Sequence changes in a minibinder for 1,4-dihydroxy-6-naphthoate synthase

The target is 1,4-dihydroxy-6-naphthoate synthase from Bacillales.

Target sequence: MESQYDLFTKIFLDTDQEKTSVVETVSMIAKGSVTGSTILTEQAEIFIFNNGDFFEEKRNQGSDEFLYYRYYLDIEPIEDVDEKVYIAEISKLLAKLWDSGFKAIASCDFEDEFPRKGGYNFEER

Starting binder sequence: MSERAERRRRERKERAREEAEELIAAFPPELQERAREIGRLFVRLYLPMSPRIVRVFMRRVRR

The two are predicted to dock like this:
Amino acid sequence: MESQYDLFTKIFLDTDQEKTSVVETVSMIAKGSVTGSTILTEQAEIFIFNNGDFFEEKRNQGSDEFLYYRYYLDIEPIEDVDEKVYIAEISKLLAKLWDSGFKAIASCDFEDEFPRKGGYNFEER
Amino acid sequence: MSERAERRRRERKERAREEAEELIAAFPPELQERAREIGRLFVRLYLPMSPRIVRVFMRRVRR
Repeated sequence: MESQYDLFTKIFLDTDQEKTSVVETVSMIAKGSVTGSTILTEQAEIFIFNNGDFFEEKRNQGSDEFLYYRYYLDIEPIEDVDEKVYIAEISKLLAKLWDSGFKAIASCDFEDEFPRKGGYNFEER
Repeated sequence: MSERAERRRRERKERAREEAEELIAAFPPELQERAREIGRLFVRLYLPMSPRIVRVFMRRVRR
């Protein structure tokens, strides 16, 4: 029986920390095993990428600033993951990233189920 | 990246291309070139077209 949701989640992540520090922090929060820039958890593979569109002057400006964050995480659920468990675990990751001082925005088909609806705070001036 | 993850990423890029074409076609003709520019960015990132992401797309086309 196939899942009706694509649980894939992209988290745009901004920090001045280097990628190796980001990988270590995410692995500790998600309680995963690290291979290079990939973290394997019980629910997902988390791939951490430098964002090729990173732009220092735009990462703090406006409703689309997240497109210019330094990194993003692509989170692939493992095959046959329990949907509720996956969503709960990614929600915890997102919240702890915020508590650790990162800017983080989640994008996926079900982002409204996350705390702060994925963290999207678009206020126009 | 595992083989499964690579395959799913390619599939998402194809879906993103299809969704972007639909959004672009909905713009007035005078904005479609700009919409195609923005669409290439969104396809590169294979962003899911949630209501939030659609709003970002629309705003950038007008910029």

All structures here are computed, and every statement about binding is a prediction drawn from a modelled interface rather than a measurement.

(1) The Pro48Ala variant's predicted engagement with the target remains steady. In the loop before binder helix 3, proline rests against target Ser107, whereas alanine only grazes target Asp109. The proline ring appears to contribute little, and the starting design remains the current lead.

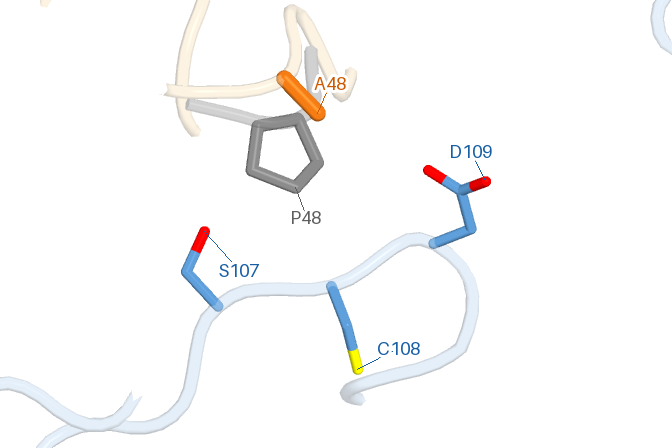
Pro48Ala beside target Ser107, Cys108 and Asp109, with the old side chain gray, the new one orange and target residues blue. Dashes in these pictures mark polar contacts in a single prediction; the text follows the consensus of the predictions, so the two can differ.

(2) Arg60Gln, in helix 3, seems to help predicted binding. Glutamine keeps the arginine's packing against target Leu67 and hydrogen bond to target Tyr68. It gives up the salt bridge to target Asp64, but binder Arg59 takes this over, which may make a charge at position 60 unnecessary. This variant becomes the current lead.

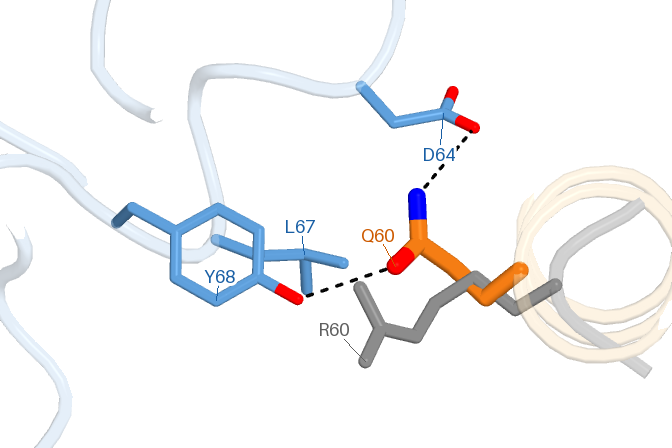
Arg60Gln with target Asp64, Leu67 and Tyr68.

(3) Engineered into the current lead, Arg4His loosens modelled binding. This helix 1 arginine pairs with target Glu76, hydrogen-bonds to the backbone of target Pro77 and lies against target Glu79. Histidine, shorter and mostly uncharged, makes no lasting contact, suggesting that this acidic patch calls for reach and positive charge. Arg4 stays.

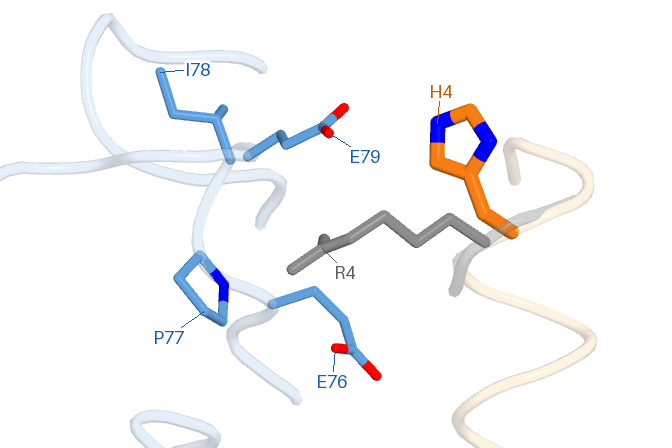
Arg4His with target Glu76, Pro77, Ile78 and Glu79.

(4) Following Arg8Asn, the complex shows essentially unchanged predicted binding. One turn further along helix 1, the salt bridges to target Asp6 and Glu76 disappear, but asparagine still packs against Glu76 and hydrogen-bonds to it. A neutral polar contact apparently suffices. The change is not carried forward.

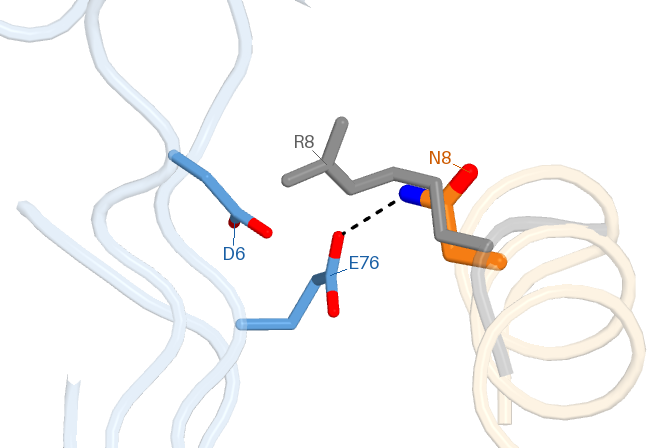
Arg8Asn with target Asp6 and Glu76.

(5) The Gln60Thr variant's engagement with the target is expected to hold level. Threonine trades the contacts with target Leu67 and Tyr68 for a hydrogen bond to target Asp64. Binder Arg59 loses its bridge to Asp64, while binder Arg15 gains one to target Asp6. These shifts may offset each other, and Gln60 is retained.

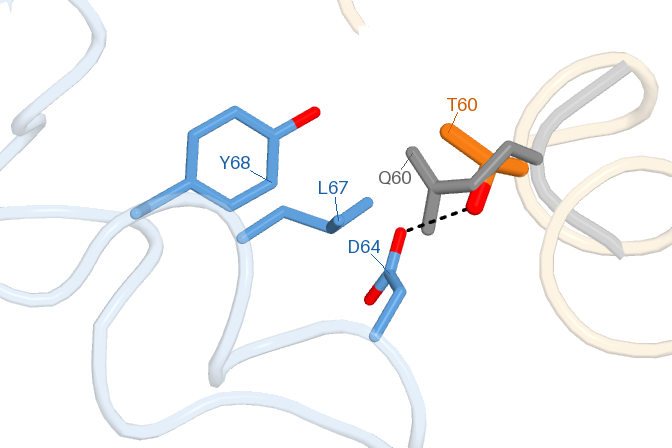
Gln60Thr with target Asp64, Leu67 and Tyr68.

(6) Arg59Met seems to hurt binding in the model. The helix 3 arginine forms a salt bridge with target Asp64, while methionine merely brushes target Ser63. A long but uncharged side chain appears a poor substitute beside this carboxylate, so the current lead stands.

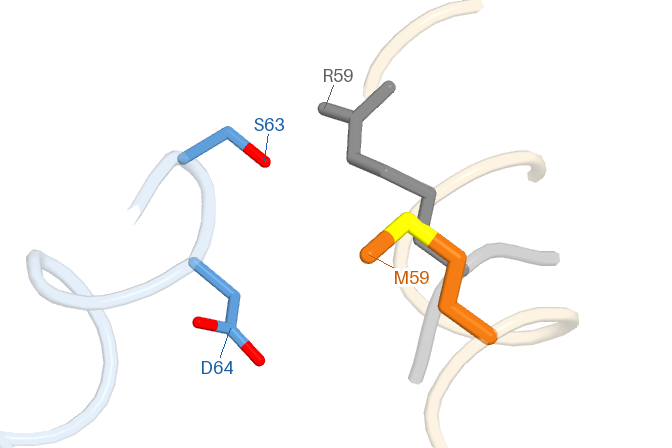
Arg59Met with target Ser63 and Asp64.

(7) Introduced into helix 1, Arg12Tyr preserves predicted binding. Tyrosine maintains the packing against target Phe8 but cannot form the arginine's salt bridges to target Asp6 and Glu76. The contact with the aromatic ring may matter more here than charge. The change is not adopted.

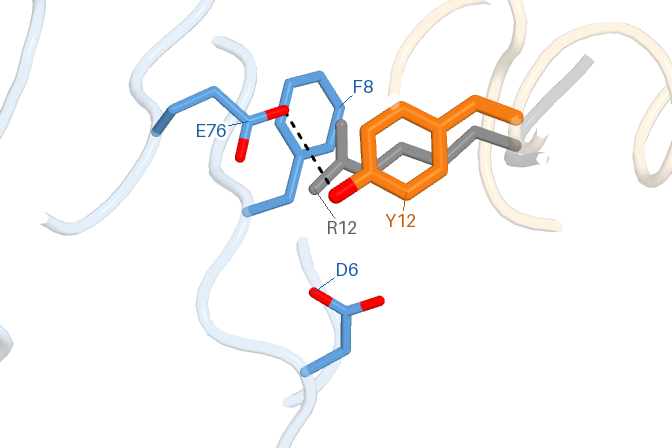
Arg12Tyr with target Asp6, Phe8 and Glu76.

(8) After Arg44Asn, the modelled complex shows impaired binding. The salt bridge from helix 2 to target Asp53 vanishes, and the short, neutral asparagine finds no stable partner. With no other contact changing, the lost ion pair is the likely cause. Arg44 is kept.

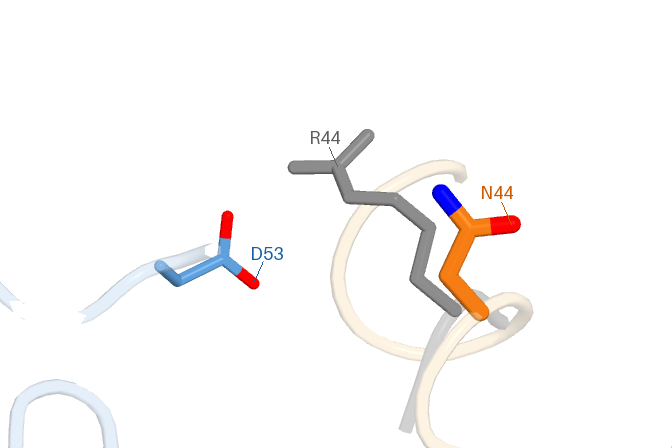
Arg44Asn with target Asp53.

(9) The Arg63Asp variant's predicted engagement with the target intensifies. The binder's C-terminal arginine sits near target Lys58, which is also positively charged. Aspartate forms no persistent contact, so the benefit probably comes from relieving repulsion. This variant becomes the current lead.

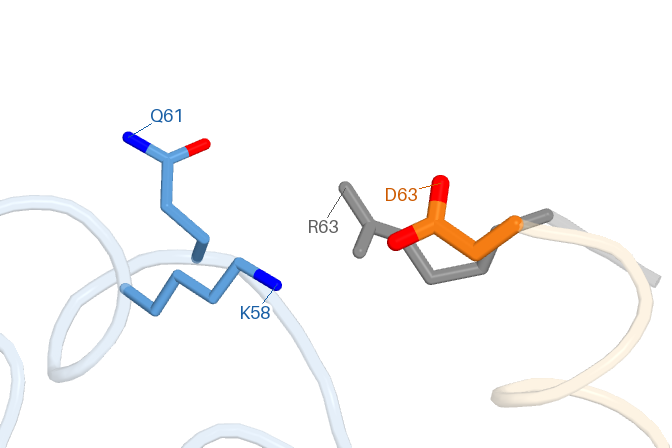
Arg63Asp with target Lys58 and Gln61.

(10) Leu45Met, in helix 2, appears to weaken computed binding. Both residues make a backbone hydrogen bond to target Lys10 and touch target Phe12. Methionine, however, leaves target Tyr72 for target Asp53 and Leu67, and binder Leu41 loses contact with Asp53. Branched leucine may fit the aromatic pair better, and it is retained.

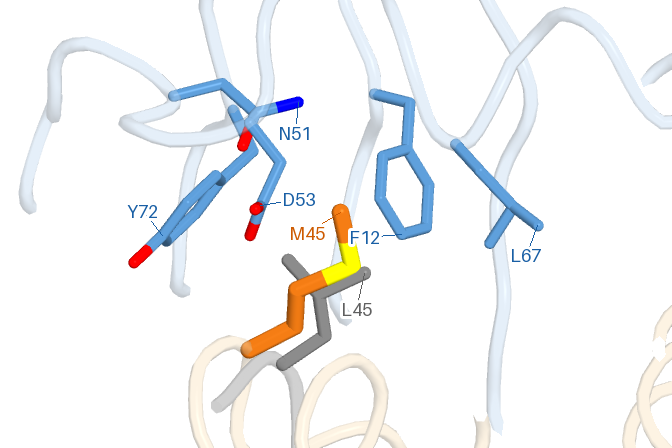
Leu45Met with target Phe12, Asn51, Asp53, Leu67 and Tyr72.

(11) Placed in the current lead, Pro48Tyr is predicted to loosen binding. The loop proline now only skims target Ser107 and Asp109, while tyrosine presses against target Cys108 and Asp109. The added contact does not explain the decline, although alanine's earlier tolerance suggests that bulk is the problem. Pro48 remains.

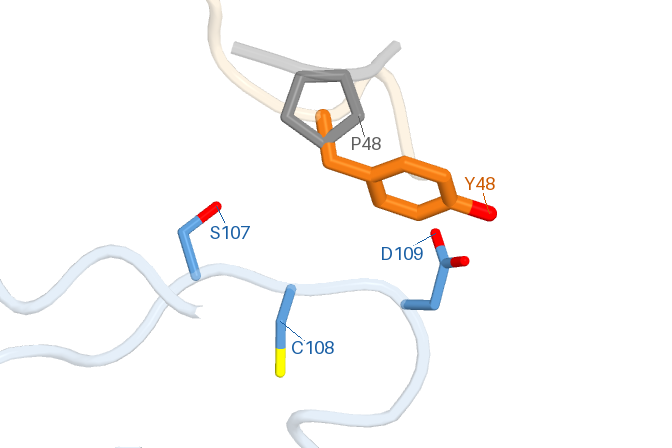
Pro48Tyr with target Ser107, Cys108 and Asp109.

(12) With Arg52Ile, the complex shows poorer predicted binding. Isoleucine preserves this helix 3 position's packing against target Glu111 and Tyr120 but forfeits the salt bridges to target Glu111 and Asp112. New contacts from neighbouring binder residues do not compensate, which points to a need for positive charge. The change is dropped.

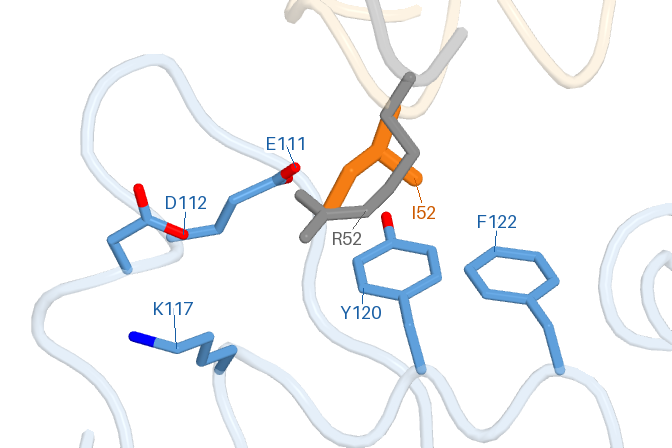
Arg52Ile with target Glu111, Asp112, Lys117, Tyr120 and Phe122.

(13) The Ile53Met variant's engagement with the target likely strengthens, according to the model. Isoleucine in helix 3 scarcely reaches target Tyr120, whereas methionine settles against both Tyr120 and target Phe66. Its longer, flexible, sulfur-containing chain plausibly suits these aromatic rings. This variant becomes the current lead.

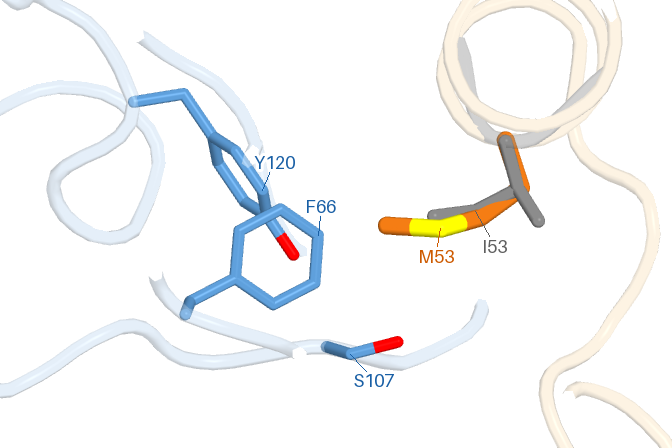
Ile53Met with target Phe66, Ser107 and Tyr120.

(14) Val56His seems not to matter for predicted binding. Valine in helix 3 lies against target Asp64 and Phe66. Histidine keeps the Phe66 contact, touches target Ser63 and hydrogen-bonds to Asp64. The cost of taking a polar ring out of water may cancel these gains. Val56 stays.

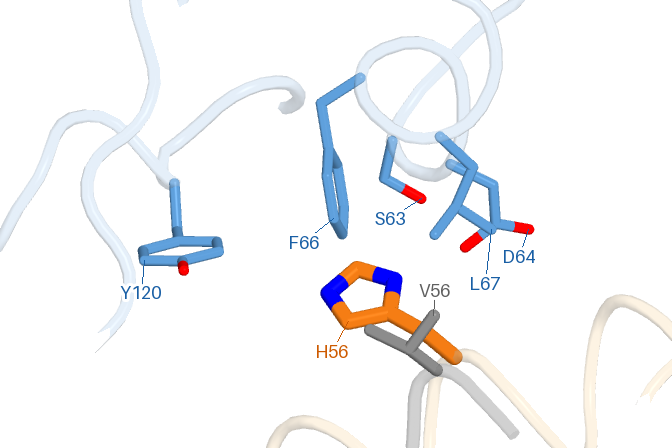
Val56His with target Ser63, Asp64, Phe66, Leu67 and Tyr120.

(15) Built into the current lead, Arg59Val loosens computed binding. Valine makes only glancing contact with target Asp64, where arginine forms a salt bridge. As with methionine at this helix 3 position, removing the charge is the probable cause, and added packing elsewhere does not make up for it. Arg59 is kept.

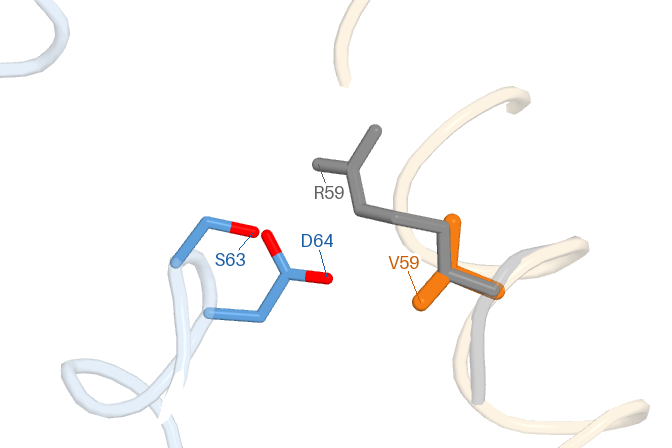
Arg59Val with target Ser63 and Asp64.

(16) Following Arg52Gly, the complex shows severely impaired predicted binding. A backbone hydrogen bond to target Glu111 replaces the salt bridges to target Glu111 and Asp112 and the packing against Glu111 and target Tyr120. Isoleucine lost the charge but kept the packing, so the larger drop suggests that both count. Glycine may also destabilize helix 3. The current lead stands.

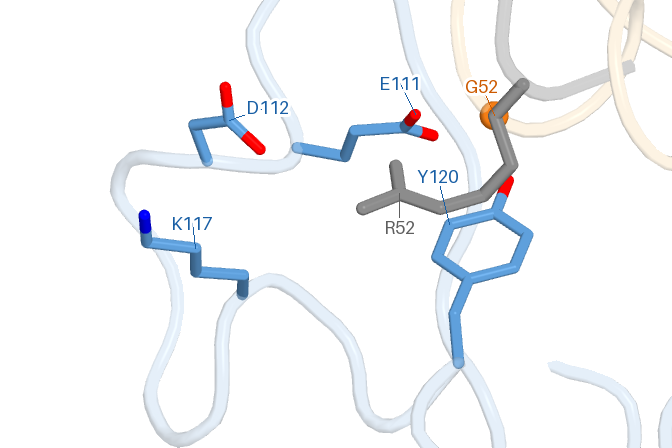
Arg52Gly with target Glu111, Asp112, Lys117 and Tyr120.

(17) The Leu41Phe variant's predicted engagement with the target fades sharply. Phenylalanine keeps this helix 2 position's contact with target Asp53 and adds one with target Leu67. The contacts do not account for so large a loss, though the rigid ring may be hard to accommodate. Leu41 is retained.

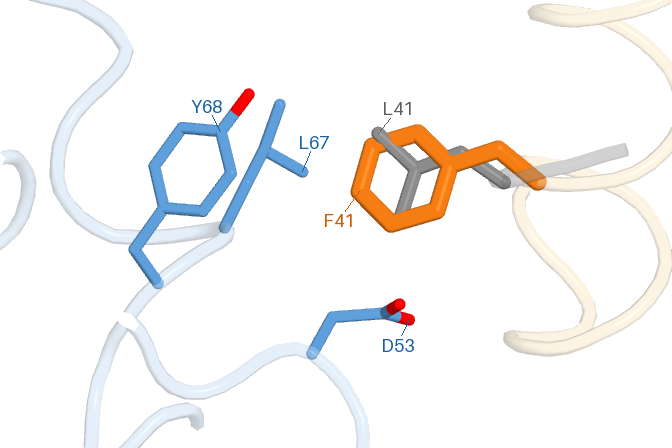
Leu41Phe with target Asp53, Leu67 and Tyr68.

(18) Tyr46Gly seems to help modelled binding. The loop tyrosine only lightly touches target Phe8, Lys10, Tyr72 and Asp74, and glycine makes no sustained contact. Binder Arg9 now pairs with target Asp74, while binder Leu41 and Val56 reach target Tyr68 and Leu67, respectively. Removing the ring may let the binder seat better, but the Arg9 bridge alone is no explanation, since it also appears with Arg52Gly and Leu41Phe. The change is carried forward.

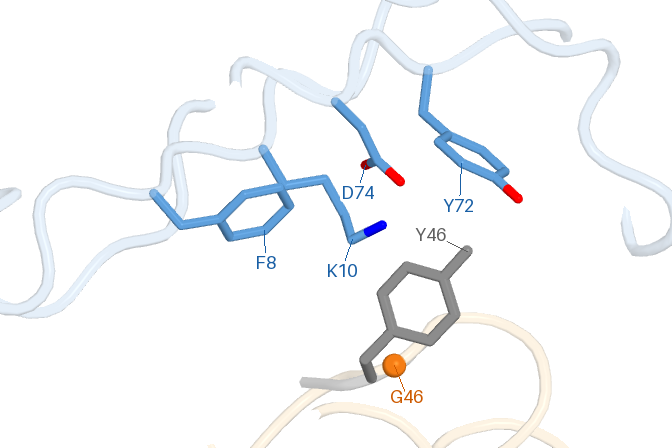
Tyr46Gly with target Phe8, Lys10, Tyr72 and Asp74.

The best design overall combines Tyr46Gly, Ile53Met, Arg60Gln and Arg63Asp. Its interface is modelled with confidence, and its predicted binding is far better than that of the starting design.

Final binder sequence: MSERAERRRRERKERAREEAEELIAAFPPELQERAREIGRLFVRLGLPMSPRMVRVFMRQVRD

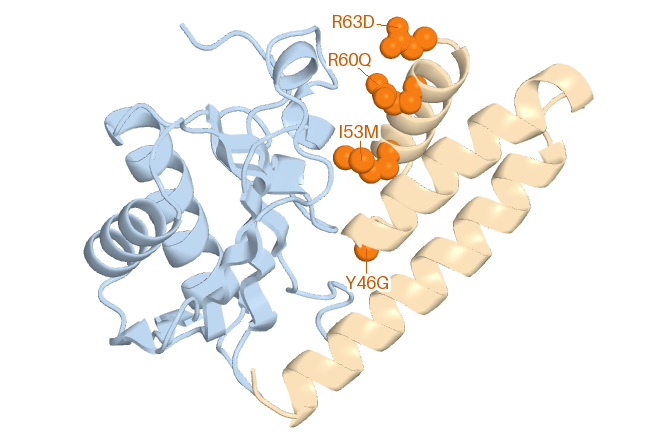
The whole final complex, with the target pale blue, the binder pale orange and side chains that differ from the start as orange spheres.

Against this target, the predictions favor binder arginines that meet particular acidic residues: Arg4 near target Glu76 and Glu79, Arg44 at target Asp53, Arg52 at target Glu111 and Asp112, and Arg59 at target Asp64. Charge is more dispensable at binder positions 8 and 12, where the tolerated replacements keep a contact with target Glu76 and Phe8, respectively.

Nonpolar contacts appear to depend on shape. The models prefer leucine at binder position 41, leucine at 45 against target Phe12 and Tyr72, and methionine at 53 against target Phe66 and Tyr120. Position 56 accepts valine or histidine, and position 60 does well with neutral glutamine or threonine. In the binder loop, glycine is favored at 46 and a compact residue at 48.

The predictions argue against aromatic bulk at binder positions 41 and 48, a positive C-terminal side chain near target Lys58, and replacing the arginines at 4, 44, 52 and 59 with uncharged residues, above all glycine at 52.